Mutating a nanobody against ribonuclease VapC

How does a binder grip a mostly helical surface where greasy leucines, alanines and a valine lie among polar and charged side chains? Covering nonpolar groups is generally favourable, but a polar group stripped of water needs a new partner. That is the problem posed by this site on the bacterial ribonuclease VapC. All structures and binding effects described here are computed predictions, not experimental measurements.

Target sequence: MTLVDAGPLVALNYARDVHHEVAVATLDTLALPLLTTWPVLAEAMHLVGRVDGWASQRRLWRLVEEGHLETAAPSPAAVERMPKLMGKYADRPMDLGDASLVALAEERDERRIFTFDADFLVYRLGGRRAFEVVPD

Starting nanobody sequence: QLQLVETGGGLVKPGGSLRLSCVVSGFTFSLATIAWVRQAPGKELEWVSSIFNLAGTTYYEDSVKGRFTISTDNAKNTLYLQMSSLKPEDTAVYYCARYNYALKAFDYWGQGTQVTVSS

Predicted complex (target, then binder):
Amino acid sequence: MTLVDAGPLVALNYARDVHHEVAVATLDTLALPLLTTWPVLAEAMHLVGRVDGWASQRRLWRLVEEGHLETAAPSPAAVERMPKLMGKYADRPMDLGDASLVALAEERDERRIFTFDADFLVYRLGGRRAFEVVPD
Amino acid sequence: QLQLVETGGGLVKPGGSLRLSCVVSGFTFSLATIAWVRQAPGKELEWVSSIFNLAGTTYYEDSVKGRFTISTDNAKNTLYLQMSSLKPEDTAVYYCARYNYALKAFDYWGQGTQVTVSS
């Protein structure tokens, strides 16, 4: 299953986003559903809301409602893991959304991520494994 | 499985209007890029209009800009082409097709619906 951060969700939602066409092309290579976390969805909802209000947020909700975007709440173990990750990557820094994705990836043994954020090239799963970042 | 079914073709006089429909099943309509492509008698396929459904991003071939409007209704899994100011040159079989950006090609096609613009 492929994880997704806020960048591609914003880019898919908004035609004038600089990454829009790349995001659409990348999506066509991926199996659905995509997997994200509630912290990431909250960030994506905030960002699209600032651009085009409820209409943009409604489009993201449709992805969730139709089962194309799976959302995961942080487990108790992930909640304990996330501040350790943010501490480890404090120099970047690592935000809460990124920490939630890394924790989820570790928990579910998932390595592929749809993102435009180069920090995912630096993050490690279980301290050792790299993400498979798309698009490459 | 994957199906695109066009309806709404017919005979119409020059200057008239017609609305084509394409009902879609078997793929994720809300995330799809879907197009109208036409073929006039004895001619090659010609792309008419496309929409990326999620963002509502629309594209039009120059000769149809201002006369044709592409749209979707997600509740009905239906793509539309509203055609107005129709000309004899618009006479063609109109196909609904899914575009795949990774392949840079249309990968699934409907059966087509005939539009005839004639006096």
């Amino acid at each position: 299953m492929t994880l997704v951060d806020a960048g591609p969700l914003v880019a898919l939602n908004y035609a004038r986003d600089v990454h829009h066409e790349v995001a659409v092309a990348t999506l066509d290579t991926l199996a659905l559903p995509l997997l994200t976390t509630w912290p990431v969805l909250a960030e994506a909802m905030h960002l699209v809301g600032r651009v085009d209000g409820w209409a943009s947020q409604r489009r993201l909700w449709r992805l969730v409602e139709e089962g194309h975007l799976e959302t995961a709440a942080p487990s108790p173990a992930a909640v304990e893991r996330m501040p350790k990750l943010m501490g480890k990557y404090a120099d970047r820094p690592m935000d809460l959304g990124d920490a939630s994705l890394v924790a989820l990836a570790e928990e579910r043994d998932e390595r592929r991520i749809f993102t435009f954020d180069a920090d995912f090239l630096v993050y490690r799963l279980g301290g050792r494994r790299a993400f498979e970042v798309v698009p490459d | 499985q994957l199906q695109l079914v066009e309806t709404g073709g017919g005979l119409v006089k020059p200057g008239g209007s017609l609305r084509l429909s394409c009902v879609v099943s078997g793929f994720t309509f809300s995330l799809a890029t879907i197009a109208w492509v036409r073929q006039a008698p004895g001619k090659e396929l010609e792309w008419v209009s496309s929409i990326f459904n999620l963002a509502g991003t629309t594209y039009y071939e120059d000769s149809v800009k201002g006369r044709f409007t592409i749209s979707t209704d997600n509740a009905k899994n239906t793509l539309y082409l509203q055609m107005s100011s129709l000309k004899p040159e618009d006479t063609a079989v109109y196909y609904c097709a899914r575009y795949n950006y990774a392949l840079k090609a249309f990968d699934y096609w409907g059966q087509g619906t005939q539009v005839t613009v004639s006096s």

Numbering runs sequentially along each chain, not by an antibody scheme. Every mutation is in one of the nanobody's binding loops (CDR1, CDR2 or CDR3), and each design is made from, and compared with, the best design so far.

1. Is A102→S, in CDR3, harmful or helpful to the complex? The starting design cannot be placed reliably on the target, so the alanine's contacts are unknown. The prediction is roughly neutral, and alanine stays. The serine only grazes target A25 and T29, which may leave its hydroxyl little to do.

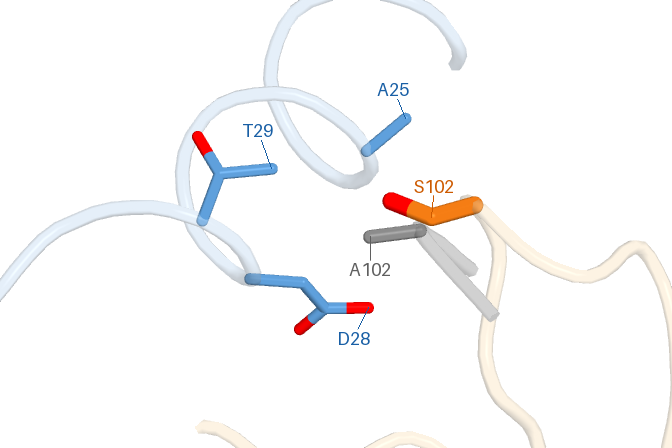
A102→S near target A25, D28 and T29, with the old side chain gray, the new one orange and target residues blue. The close-ups each come from a single predicted structure, whose polar contacts are dashed; the description keeps to bonds found in a majority of the models.

2. Is T33→Y, at a CDR1 threonine with no known contacts, a favourable change for binding? No, it is predicted to be unfavourable, and threonine stays. Tyrosine is much larger, but this design has no dependable pose either, so contacts cannot explain the loss.

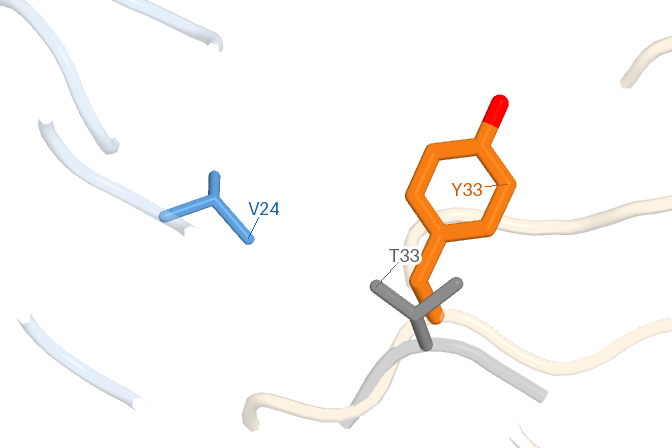
T33→Y beside target V24.

3. Does L31→Y, which replaces a CDR1 leucine whose partners are likewise uncertain, help, hurt or make no difference? It hurts predicted binding, so leucine is kept. The pose remains unresolved, and a poor fit for the broader, more polar ring is only a guess.

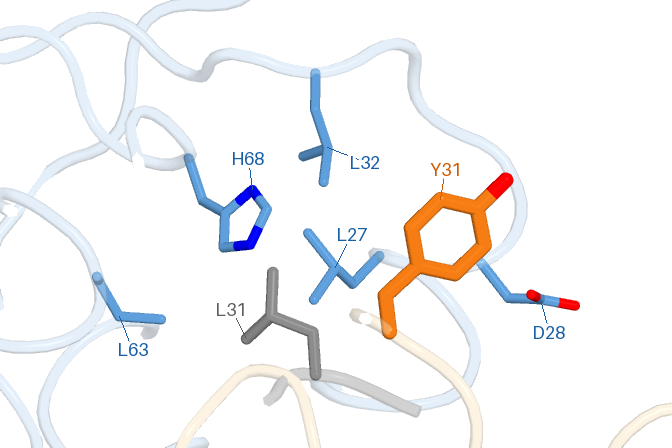
L31→Y with target L27, D28, L32, L63 and H68.

4. Is the S30→D design, altered at a CDR1 serine with no established contacts, predicted to bind more strongly? No, it appears to bind more weakly, and serine stays. Aspartate adds a negative charge, but without a trustworthy pose the cause is unclear.

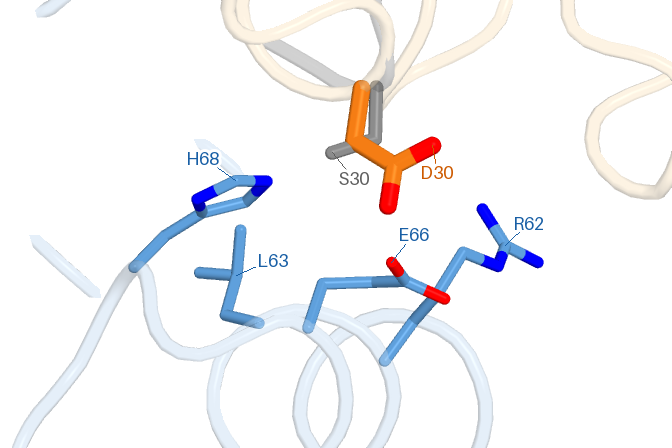
S30→D with target R62, L63, E66 and H68.

5. Does A102→V, back at the CDR3 alanine with unknown contacts, leave affinity intact? No, predicted affinity drops, and the mutation is discarded. No reliable pose emerges. Since serine is tolerated here, valine's branched bulk may be the difficulty.

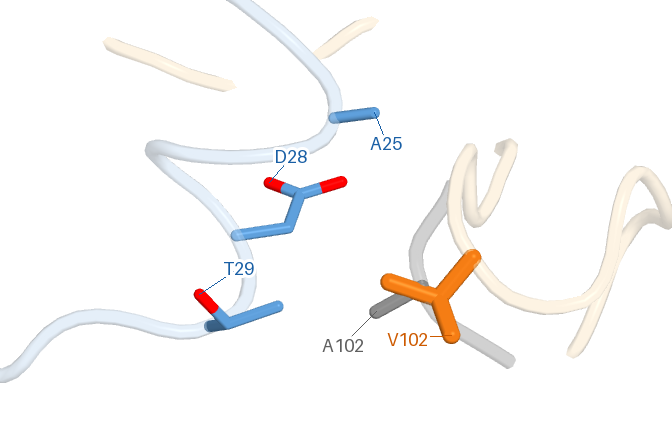
A102→V near target A25, D28 and T29.

6. Is A102→H, which gives that same alanine position a polar ring, harmful or helpful? It is modelled as harmful, so the starting design stands. The placement is again uncertain, but histidine and valine are both larger than alanine or serine, which suggests that size matters more here than polarity.

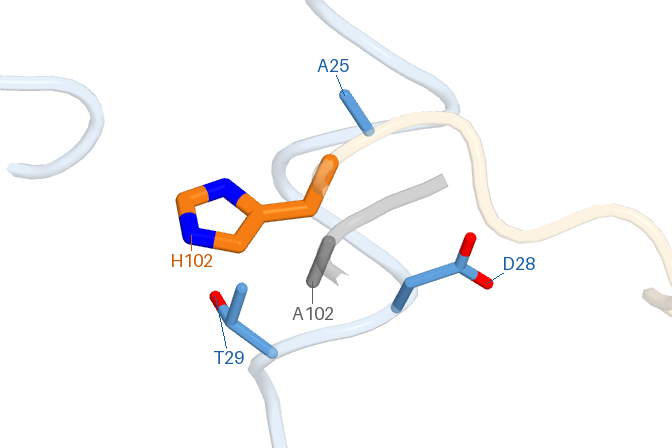
A102→H near target A25, D28 and T29.

7. Would L54→F, at a CDR2 leucine with no defined partners, be a favourable change? Yes, it is predicted to be favourable, and this becomes the best design so far. The nanobody now has a credible pose, with F54 against target L12, N13, R59 and L63. The broad ring probably covers the two leucines and the nonpolar stretch of the arginine better than leucine can.

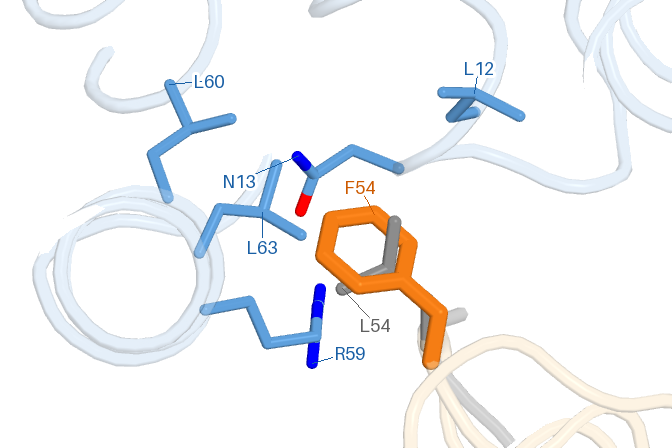
L54→F among target L12, N13, R59, L60 and L63.

8. Does F54→H help, hurt or change nothing, given that this CDR2 phenylalanine rests on target L12, N13, R59 and L63? It hurts predicted binding badly, and F54 is retained. The reliable pose disappears. A ring alone is apparently not enough: histidine is smaller and more polar, and probably a poor match for the leucines.

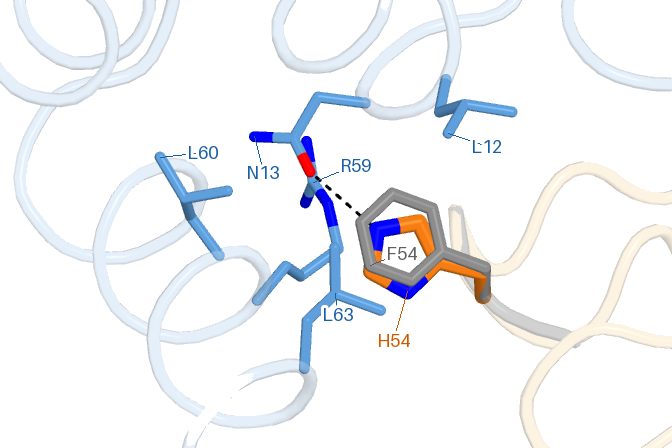
F54→H among target L12, N13, R59, L60 and L63.

9. Is the F52→V design, which replaces a CDR2 ring lying against target L12, H20 and V24, predicted to bind more strongly? No, it appears weaker, and F52 stays. Valine reaches only target A15. Meanwhile, binder Y101 gains contact with target E21 but loses its backbone hydrogen bond to target D28. The shorter side chain seems unable to span the patch, and the interface may shift as a result.

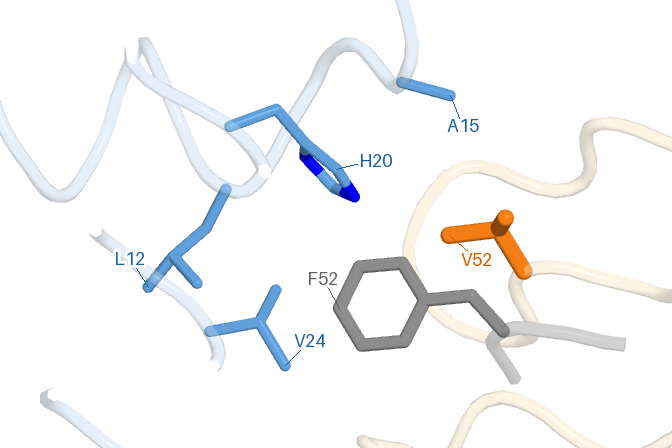
F52→V with target L12, A15, H20 and V24.

10. Does F54→R, replacing the CDR2 ring that meets target L12, N13, R59 and L63, leave affinity intact? No, computed affinity falls steeply, and phenylalanine is kept. The design can no longer be placed with confidence. Arginine would bring a positive charge beside the target's leucines and R59, so this result, like that for histidine, points to a need for a nonpolar side chain.

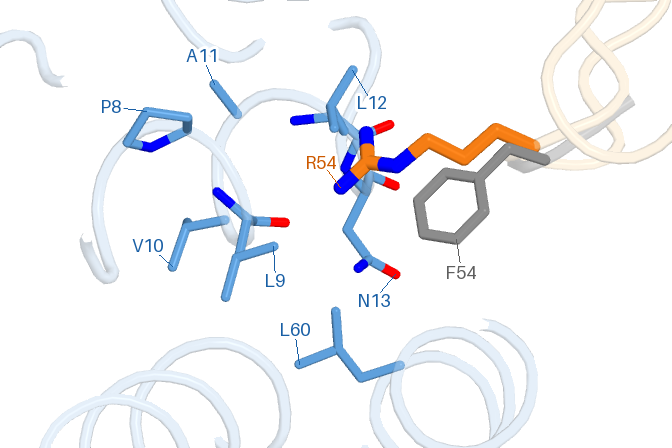
F54→R, laid onto the earlier design's pose, with target residues including L9, L12, N13 and L60.

11. Is T57→I, where a CDR2 threonine touches target A15, harmful or helpful? It is predicted to be helpful, and I57 joins F54 in the best design so far. Isoleucine touches the same loop residue, so no new partner explains the gain. Plausibly, a wholly nonpolar side chain suits alanine's methyl group better than one bearing a hydroxyl.

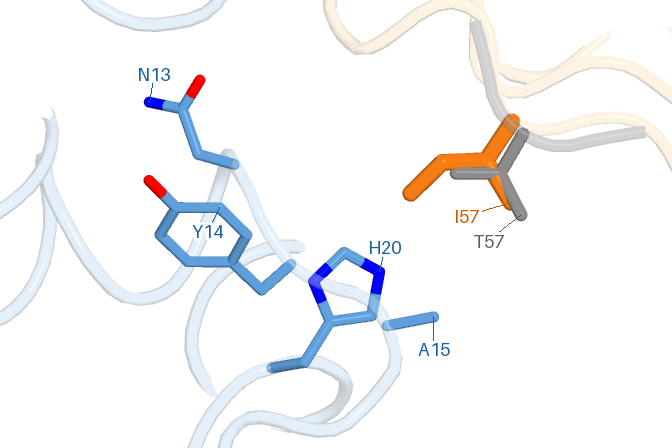
T57→I with target N13, Y14, A15 and H20.

12. Is S30→R a favourable change, now that this CDR1 serine forms hydrogen bonds to target E66 and H68? No, the prediction is unfavourable, and serine remains. Arginine bonds to H68 and leans against it, but loses the bond to E66 despite their opposite charges. Binder T28 loses contact with target H68, and binder L31 with target L63 and H68, while binder F54 picks up target L27, L32 and H68. The long side chain may push CDR1 out of place.

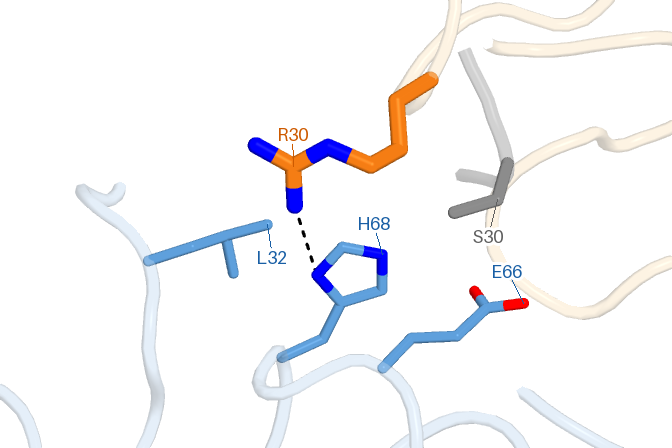
S30→R with target L32, E66 and H68.

13. Does Y101→N help, hurt or make no difference? This CDR3 tyrosine sits against target V24 and A25, and its backbone forms a hydrogen bond to target D28. The mutation greatly helps predicted binding and is carried into the best design so far. Asparagine keeps those contacts and adds a side-chain hydrogen bond to D28. Its short amide probably gives the carboxylate a well-placed partner, with no bulky ring to accommodate.

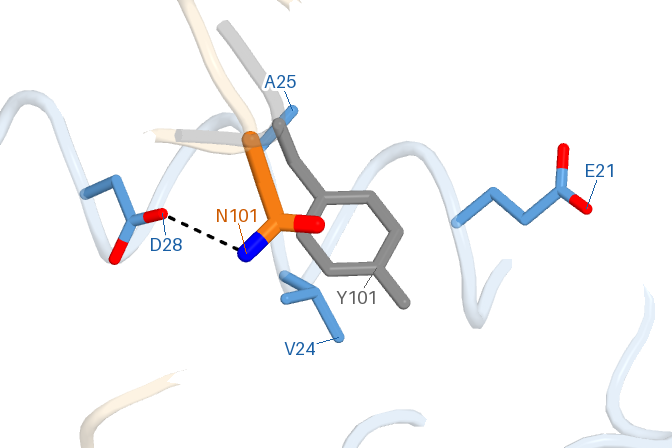
Y101→N with target E21, V24, A25 and D28.

14. Is the A102→L design predicted to bind more strongly, given that the CDR3 alanine now just brushes target A25, D28 and T29? No, it appears to bind far more weakly, and alanine stays. Leucine settles against target T29, but binder L31 loses contact with target L32. Together with the valine and histidine results, this suggests there is too little room beside the helix for extra bulk.

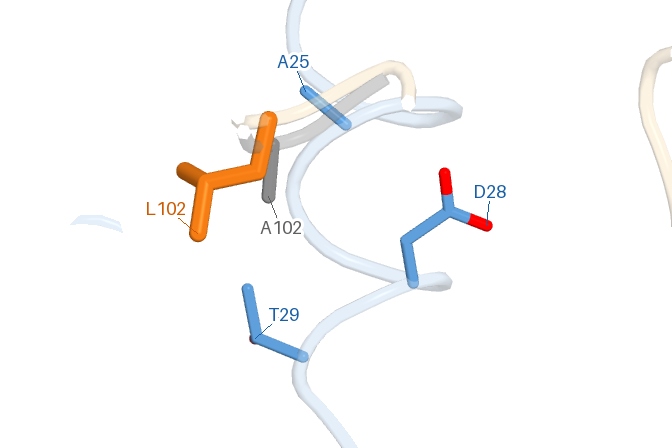
A102→L near target A25, D28 and T29.

15. Does S30→R leave affinity intact with N101 in place, when the CDR1 serine's hydrogen bond is to target E66? No, predicted affinity drops sharply, and serine is kept. This time there is no dependable pose to explain the loss, though both arginine results fit the idea that the position needs a short side chain.

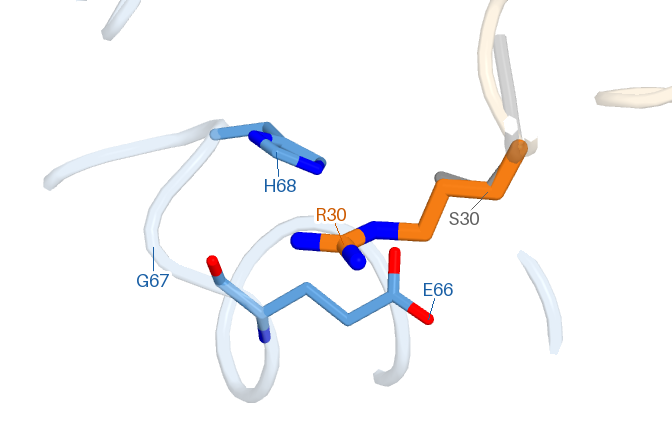
S30→R, laid onto the earlier design's pose, with target E66, G67 and H68.

The best design overall is L54→F/T57→I/Y101→N. It is predicted to bind far better than the starting nanobody, and its interface is modelled with confidence.

Final sequence: QLQLVETGGGLVKPGGSLRLSCVVSGFTFSLATIAWVRQAPGKELEWVSSIFNFAGITYYEDSVKGRFTISTDNAKNTLYLQMSSLKPEDTAVYYCARYNNALKAFDYWGQGTQVTVSS

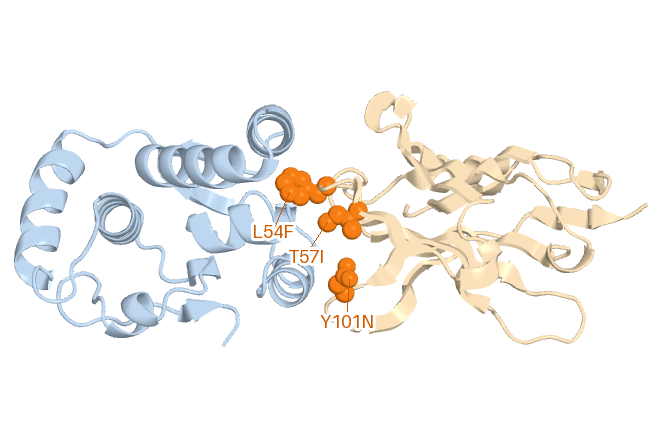
The whole final complex, with the target pale blue, the binder pale orange and the side chains changed by L54→F/T57→I/Y101→N as orange spheres.

What does this target want from a binder? In CDR2, the predictions favour large nonpolar side chains: F52 on target L12, H20 and V24, F54 on target L12, N13, R59 and L63, and I57 on target A15. Binder A55, never varied, touches target N13 and forms a backbone hydrogen bond to target R59.

Opposite the target's acidic residues, the predictions favour short, neutral hydrogen-bond donors: binder S30 for target E66 and binder N101 for target D28. CDR1 also supplies packing, with L31 against target L32, L63 and H68, and the unvaried T28 against H68.

The predictions argue against histidine or arginine at binder position 54, valine at 52, aspartate or arginine at 30, and side chains larger than alanine or serine at 102. Tyrosine at 31 or 33 is also disfavoured, although each is tested only in a design without a reliable pose.